# Antibody variants against a MoaD/ThiS family protein

Target, a MoaD/ThiS family protein from Alphaproteobacteria: MVEVTLWGSLAALAGGKSKVEIEAKDIRELFRKLAEQYPGLEPLIEKGIAVAIDGTIYRDTWSKELPQGAEIFLLPRLAGG

Starting antibody Fv: VH: QVQLQESGPGLVKPSETLSLTCTVSGFSISSYYLHWVRQAPGKGLEWLGVILNKNFALYNTPFTSRLTISVDTSKNQFSLKLSSVTAADTAVYYCARYDGGVIDHWGQGTLVTVSS VL: EIVLTQSPDFQSVTPKEKVTITCRASQSIDIFLHWYQQKPDQSPKLLIKHASELMSGIPSRFSGSGSGTDFTLTINSLEAEDAATYYCQQDYGSYFTFGQGTKLEIK

The predicted pose of the binder on its target:
Amino acid sequence: MVEVTLWGSLAALAGGKSKVEIEAKDIRELFRKLAEQYPGLEPLIEKGIAVAIDGTIYRDTWSKELPQGAEIFLLPRLAGG
Amino acid sequence: QVQLQESGPGLVKPSETLSLTCTVSGFSISSYYLHWVRQAPGKGLEWLGVILNKNFALYNTPFTSRLTISVDTSKNQFSLKLSSVTAADTAVYYCARYDGGVIDHWGQGTLVTVSS
Amino acid sequence: EIVLTQSPDFQSVTPKEKVTITCRASQSIDIFLHWYQQKPDQSPKLLIKHASELMSGIPSRFSGSGSGTDFTLTINSLEAEDAATYYCQQDYGSYFTFGQGTKLEIK
Repeated sequence: MVEVTLWGSLAALAGGKSKVEIEAKDIRELFRKLAEQYPGLEPLIEKGIAVAIDGTIYRDTWSKELPQGAEIFLLPRLAGG
Repeated sequence: QVQLQESGPGLVKPSETLSLTCTVSGFSISSYYLHWVRQAPGKGLEWLGVILNKNFALYNTPFTSRLTISVDTSKNQFSLKLSSVTAADTAVYYCARYDGGVIDHWGQGTLVTVSS
Repeated sequence: EIVLTQSPDFQSVTPKEKVTITCRASQSIDIFLHWYQQKPDQSPKLLIKHASELMSGIPSRFSGSGSGTDFTLTINSLEAEDAATYYCQQDYGSYFTFGQGTKLEIK
């Protein structure tokens, strides 16, 4: 079980929740479960969401494991285009 | 009652570090995201960054090398340090509260002048 | 970076007129656009969130519309106290940005 913080527009698209708890082993499973629970997030996940794990940002590494107790932030697209 | 108040020196010399503190009351800073925004005299609002937790902040791109935002939850305060300042950093500095949907409360603002 | 461009930069207006201020985003930001009012020597004040949701305590003469890239703030019957600078702001992305501002003055 990991606690994930939704930054920017992501919180509004998750029913107004800025923090959610999800059982996921890696980023791929996290995104799958988030899209299932909060369908409004699916378009942003498809456009690209950066994942910060203990301050390190992962942009395209969906196999990255989610350590137990890690601080996890989801950040809408960080680059301009 | 929700209140945010900026404090710090109003005059800073070029090349030195601008240092400000925001003291909040009526809410716990651990429950909200806190931002710094500035406004040069006669100019518009410029977003500087946000503290997401004590170990992680997002900084607007022009400031990534010079800006540090930090938090002290025991004092219900957060702070800004901007290094290597020039006259272009002269501005009113605001702290502001984000409730997960909008910035809903602003501090009073404090003018910092960078001048020799 | 998501750039917000307001029009006009400045407008001199007569009380009771309808005033329209526009904000254009450099890319779609859905409804994640907010409007602030700032009077001289005061902090900004939130008027409208998410393009069209009027904040509690804001007079009903203010309204907002738009989505995607084009947004509008309307003041249906301007009052003297509405003389201020108005800013749009987006939080669609991780980094927030403001429009350059629109200053309204009373003739």

Antibody residues carry the prefix H: or L: for the heavy or light chain, and target residues have none. Numbering is sequential along each chain and follows no antibody scheme. All structures and effects on binding described here were inferred by computation, not observed in experiments.

The site spanned a strand surface bearing Trp7, Ala52, Phe73 and Leu75, a helical patch around Ser9, and the stretch from Pro76 into the C-terminal tail. In the starting model, the heavy chain covered the strands and, together with L:Phe96, surrounded Trp7. The light chain met the helical patch and the tail. Each design was made from, and compared with, the best one so far, called the template.

## 1. L:Gly93→Leu

This CDR-L3 mutation was predicted to be helpful. Glycine had only grazed Pro76, whereas leucine lay against Arg77 at the start of the tail. Arginine has an aliphatic stem beneath its charged tip, and the new side chain probably supplied a nonpolar partner for it. The design became the template.

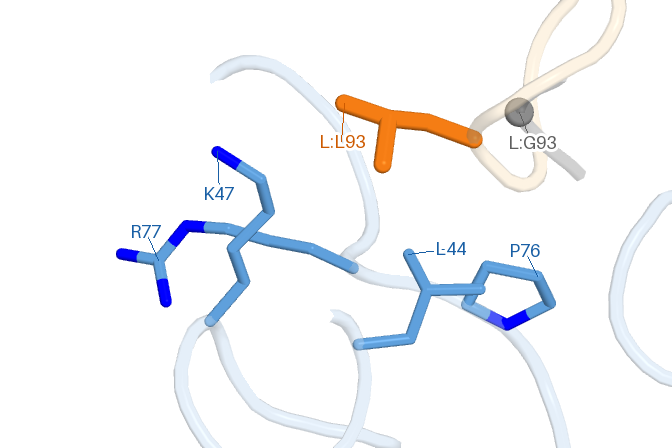
L:Gly93→Leu is shown with the old residue in gray, the new one in orange, and target residues Leu44, Lys47, Pro76 and Arg77 in blue. In every panel, a dashed line is a polar contact in that particular model; the text counts only contacts that most of the models share.

## 2. H:Tyr33→Glu

Glutamate at this CDR-H1 position was predicted to be harmful. The tyrosine had rested on Trp7, but the mutant antibody adopted a different pose, in which H:Glu33 formed a salt bridge with Arg28. A carboxylate is a poor substitute for an aromatic ring beside tryptophan, and the new ion pair apparently did not compensate for leaving the original arrangement. The template kept its tyrosine.

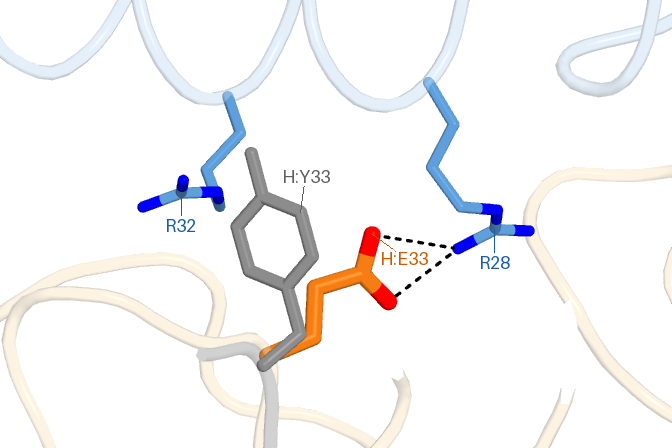
H:Tyr33→Glu is shown with target residues Arg28 and Arg32, the old antibody superimposed on the new pose.

## 3. L:Tyr92→Glu

The prediction for this CDR-L3 mutation was strongly harmful. In the template, L:Tyr92 hydrogen-bonded to Ser9 through its backbone and leaned on the helical residues Leu44 and Lys47. With glutamate, the antibody could not be placed reliably on the target, so there were no new contacts to inspect. A nearby lysine might seem to invite an acid, but the ring's packing probably mattered more. The mutation was dropped.

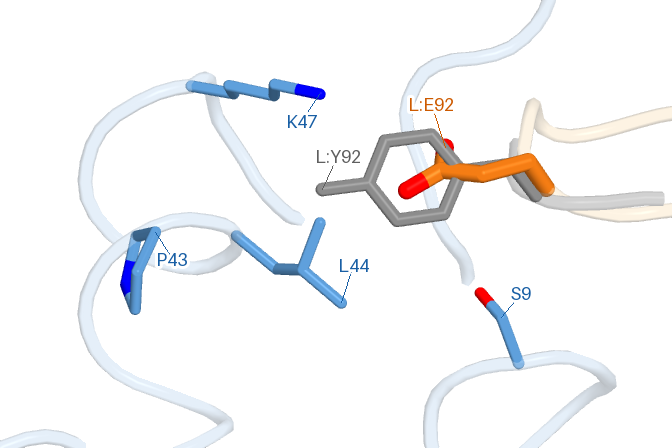
L:Tyr92→Glu is shown with target residues Ser9, Pro43, Leu44 and Lys47.

## 4. H:Phe56→Leu

Leucine here in CDR-H2 was predicted to be very helpful. Phenylalanine had contacted Ala52, Ile57, Phe73 and Leu75 on the strand surface, and leucine retained all but Leu75. Across the interface, L:Ser94 gained a main-chain hydrogen bond with the backbone of Arg77. The smaller side chain may have let the Fv settle more comfortably, although the local contacts alone did not explain so large a gain. This design replaced the template.

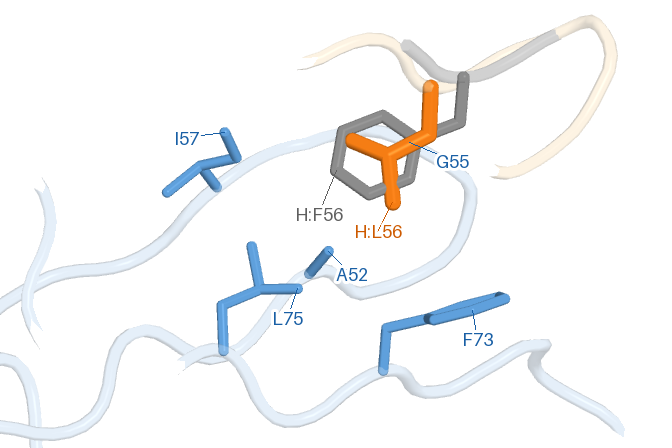
H:Phe56→Leu is shown among target residues Ala52, Gly55, Ile57, Phe73 and Leu75.

## 5. L:Tyr92→Met and L:Ser94→Ile

Together, these CDR-L3 mutations were predicted to be severely harmful. L:Tyr92 had engaged Ser9, Leu44 and Lys47, while L:Ser94 had sat against Pro76 and hydrogen-bonded to the backbones of Pro76 and Arg77. The double mutant gave no trustworthy arrangement of the complex. Methionine lacks tyrosine's flat ring, and isoleucine puts branched bulk in place of a hydroxyl, so either or both could have been responsible. Neither was carried forward.

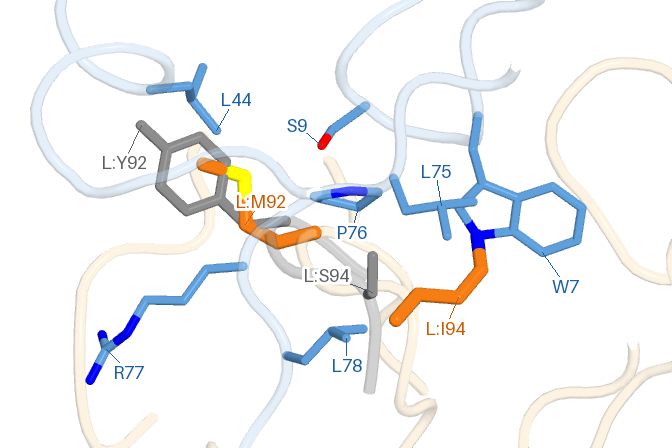
L:Tyr92→Met and L:Ser94→Ile are shown with target residues including Trp7, Ser9, Leu44, Pro76 and Arg77.

## 6. L:Ser94→Gln

Changing this serine alone, to glutamine, was also predicted to be very harmful. The serine's close fit against Pro76 and Arg77 gave way to a complex with no dependable pose. Glutamine can form hydrogen bonds, so polarity was evidently not enough. The position more likely needed a short side chain that could reach the target's backbone without pushing the loop away. The template was unchanged.

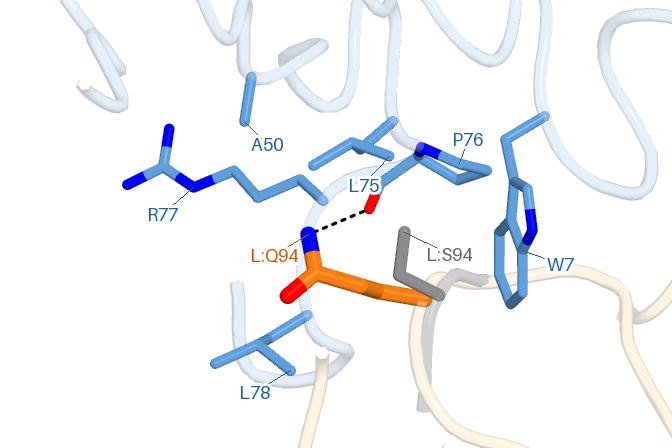
L:Ser94→Gln is shown near target residues Trp7, Ala50, Leu75, Pro76, Arg77 and Leu78.

## 7. H:Tyr33→Leu

A leucine in place of this CDR-H1 tyrosine was predicted to be harmful. Both side chains touched Trp7 and Phe73, but the surrounding contacts shifted. H:Val50 and H:Leu52 lost Trp7, H:Leu52 picked up Leu75, H:Leu56 traded Ala52 for Gly55, and H:Tyr98 gained a hydrogen bond to the Gly8 backbone. The aromatic ring may have organized the pocket around Trp7 in a way that hydrophobicity alone could not. Tyrosine stayed.

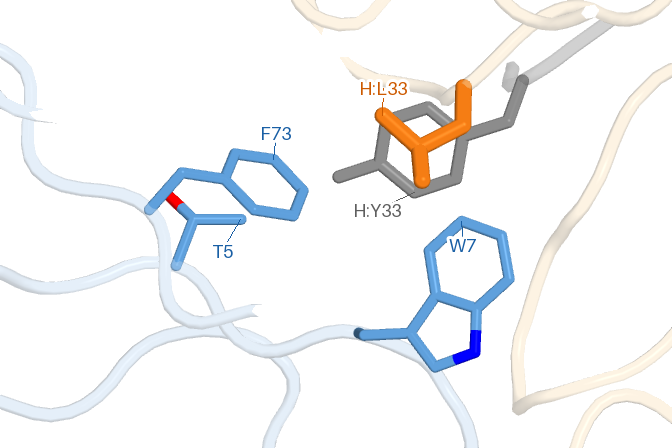
H:Tyr33→Leu is shown beside target residues Thr5, Trp7 and Phe73.

## 8. H:Asn53→Ser and L:Asp91→Asn

This pair, in CDR-H2 and CDR-L3 respectively, was predicted to be helpful. H:Ser53 preserved the asparagine's hydrogen bond to Glu71 and added contact with Phe73. L:Asn91 formed a backbone-to-backbone hydrogen bond with Ser9, which the aspartate had only brushed in the template.

Nearby, L:Tyr92 gained a similar bond with Ser9, and the L:Ser94 backbone bonded to Trp7 and Pro76 instead of Arg77. Lys47 lost its contacts with L:Gln27 and L:Tyr92. Closer backbone pairing along CDR-L3 was a plausible source of the gain, but neither mutation could be credited alone. Both entered the template.

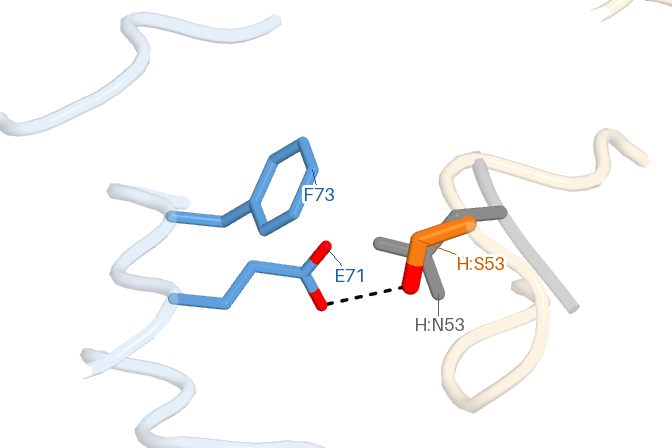
H:Asn53→Ser is shown with target residues Glu71 and Phe73.

## 9. H:Leu56→Phe and L:Asn91→Asp

Restoring these two starting residues was predicted to be harmful. Phenylalanine added Gly55 and Leu75 to the leucine's contacts, and aspartate retained the backbone bond with Ser9. Elsewhere, H:Tyr33 lost Phe73, while L:Tyr95 gave up Ala79 and gained a hydrogen bond to the Leu78 backbone. The outcome agreed with the preference for leucine in design 4, though the restored charge may also have contributed. The template stood.

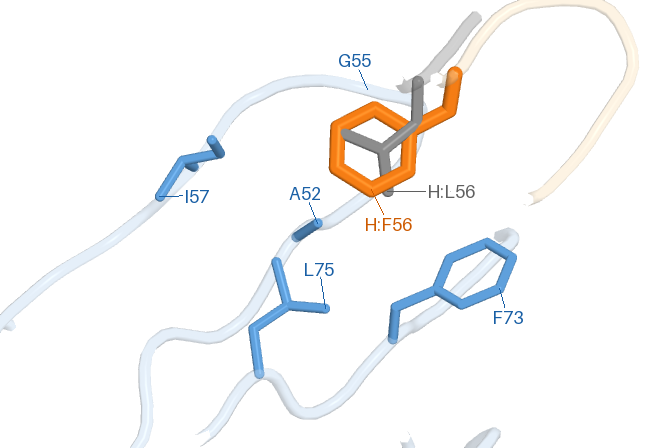
H:Leu56→Phe is shown among target residues Ala52, Gly55, Ile57, Phe73 and Leu75.

## 10. L:Phe32→Leu and L:Leu93→Ser

A strongly harmful effect was predicted for these light-chain mutations. In CDR-L1, phenylalanine had covered Ser9, Ala12 and Leu13, whereas leucine reached only Ser9. In CDR-L3, serine merely skimmed Pro76 and Arg77, where leucine had packed against the arginine. The backbone bonds from L:Asn91 to Ser9 and from L:Ser94 to Pro76 disappeared, as did the contact between L:Tyr92 and Leu44, although H:Leu56 gained Gly55. Shrinking both side chains probably loosened the light chain's seating, and the pair was discarded.

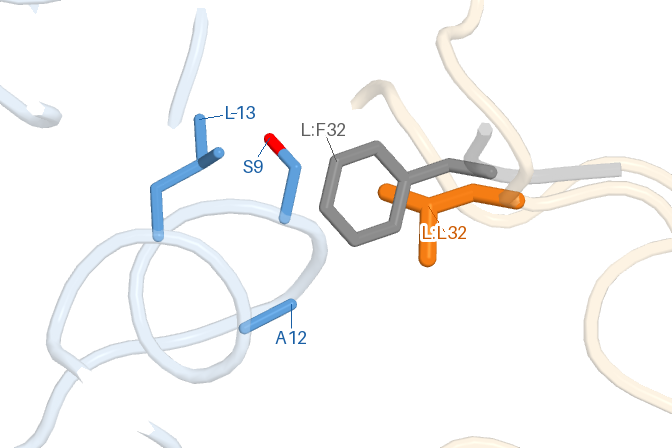
L:Phe32→Leu is shown against target residues Ser9, Ala12 and Leu13.

## 11. H:Leu58→Ile

This CDR-H2 mutation was predicted to be harmless, leaving the design about level with the template. Isoleucine contacted Trp7 and Leu75 just as leucine had, suggesting room for either branching pattern in a nonpolar side chain of this size. The template retained leucine.

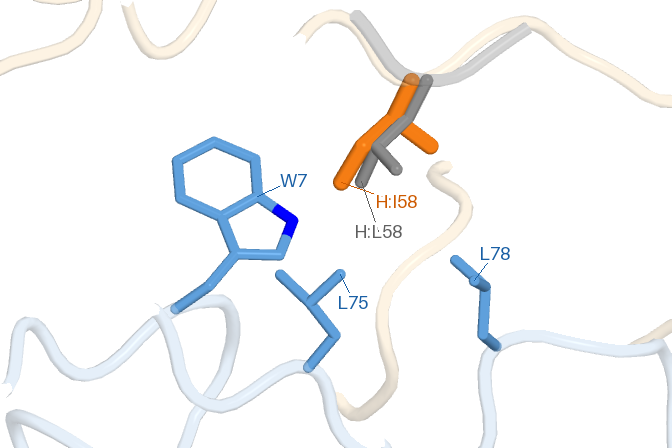
H:Leu58→Ile is shown with target residues Trp7, Leu75 and Leu78.

## 12. H:Val50→Met

Methionine at this CDR-H2 position was predicted to be highly harmful. Like valine, it touched Trp7, but H:His35 and H:Leu58 no longer did, and L:Asn91 lost its backbone bond with Ser9. The longer side chain probably took up space needed by the indole and held it away from the other walls of the pocket. Valine was kept.

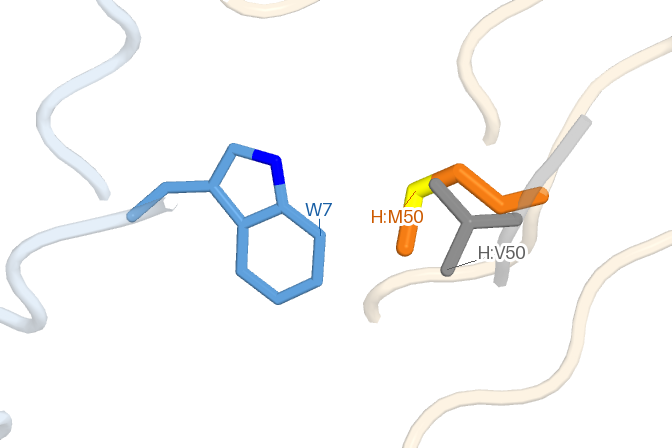
H:Val50→Met is shown beside target residue Trp7.

## 13. H:Leu52→Val

Shortening this CDR-H2 leucine to valine was predicted to be very harmful. Valine still reached the same partners, Trp7 and Phe73, yet H:Leu56 lost Ala52 and L:Tyr92 lost its bond with the Ser9 backbone. A shorter, β-branched residue may have maintained its contacts only by shifting the antibody, but these modest changes did not fully account for the size of the penalty. The mutation was not retained.

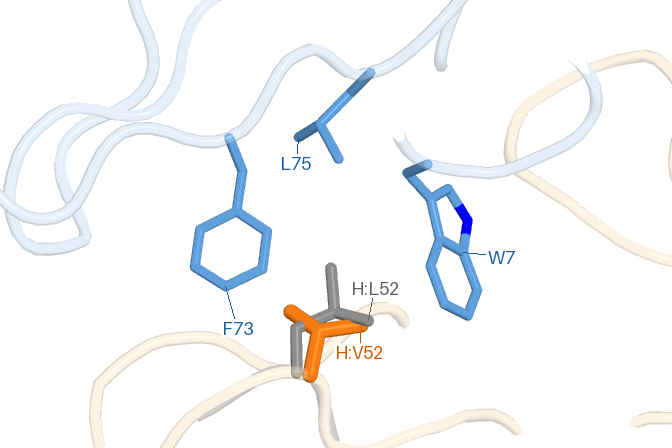
H:Leu52→Val is shown with target residues Trp7, Phe73 and Leu75.

## 14. H:Tyr98→Phe

Removing the hydroxyl from this CDR-H3 tyrosine was predicted to be harmless, with no appreciable gain either. Phenylalanine lay against Trp7 as tyrosine had, so the ring appeared to be the useful part of the residue. The template remained as it was.

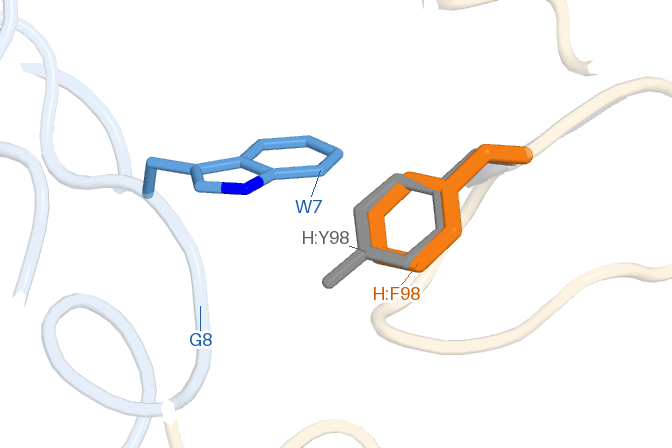
H:Tyr98→Phe is shown near target residues Trp7 and Gly8.

## 15. H:Tyr33→Ser and H:Tyr98→Pro

Replacing both tyrosines, in CDR-H1 and CDR-H3, was predicted to be harmful. H:Ser33 touched Trp7 and hydrogen-bonded to it but no longer reached Phe73, and H:Pro98 made no persistent contact where tyrosine had met Trp7. H:His35 also lost Trp7. In CDR-L3, L:Asn91 and L:Tyr92 lost their bonds with the Ser9 backbone, while L:Tyr92 regained Lys47 and L:Ser94 packed against Trp7 and bonded to Arg77. The new contacts seemingly could not replace two aromatic walls, though the cost of each mutation could not be separated. Neither was kept.

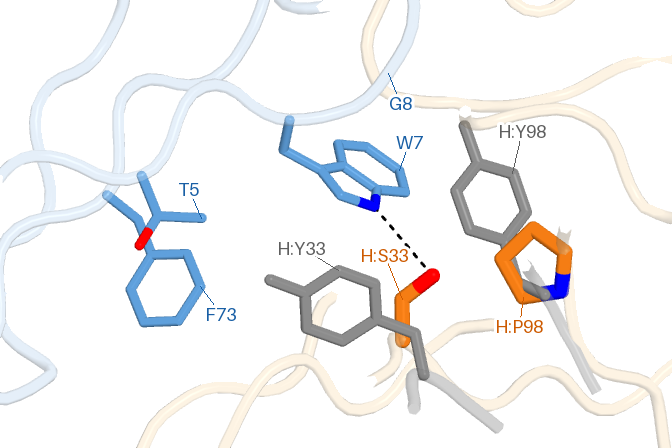
H:Tyr33→Ser and H:Tyr98→Pro are shown with target residues Thr5, Trp7, Gly8 and Phe73.

## The best design and what the target favored

Design 8 ranked highest, far above the start, and its interface was predicted with confidence. It carried L:Gly93→Leu, H:Phe56→Leu, H:Asn53→Ser and L:Asp91→Asn.

Final sequence: VH: QVQLQESGPGLVKPSETLSLTCTVSGFSISSYYLHWVRQAPGKGLEWLGVILSKNLALYNTPFTSRLTISVDTSKNQFSLKLSSVTAADTAVYYCARYDGGVIDHWGQGTLVTVSS VL: EIVLTQSPDFQSVTPKEKVTITCRASQSIDIFLHWYQQKPDQSPKLLIKHASELMSGIPSRFSGSGSGTDFTLTINSLEAEDAATYYCQQNYLSYFTFGQGTKLEIK

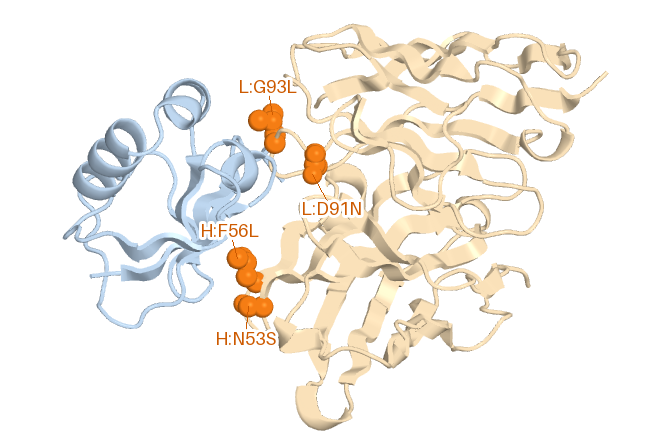
The whole final complex is shown with the target in pale blue, the antibody in pale orange, and side chains that differ from the start as orange spheres.

The predictions favored a closely fitted pocket around Trp7, lined by H:Tyr33, H:His35, H:Val50, H:Leu52, H:Leu58, H:Tyr98 and L:Phe96. They preferred tyrosine at H:33, a compact valine at H:50 and the reach of leucine at H:52, while tolerating isoleucine at H:58 and phenylalanine at H:98. On the adjoining strands, leucine suited H:56 better than phenylalanine despite touching less of the target. A small polar serine at H:53, facing Glu71, was favored in combination with a neutral asparagine at L:91.

On the light chain, the favored designs had aromatic rings at L:32 and L:92 against the helices, leucine at L:93 against Arg77, and a short serine at L:94 beside Pro76, with CDR-L3 bonding to the target's backbone. The predictions argued against acids in place of H:Tyr33 or L:Tyr92, longer side chains at H:50 or L:94, and trimming H:52, or L:32 and L:93 together. Overall, they favored side chains that filled their own space while leaving their neighbors seated on Trp7 and Ser9.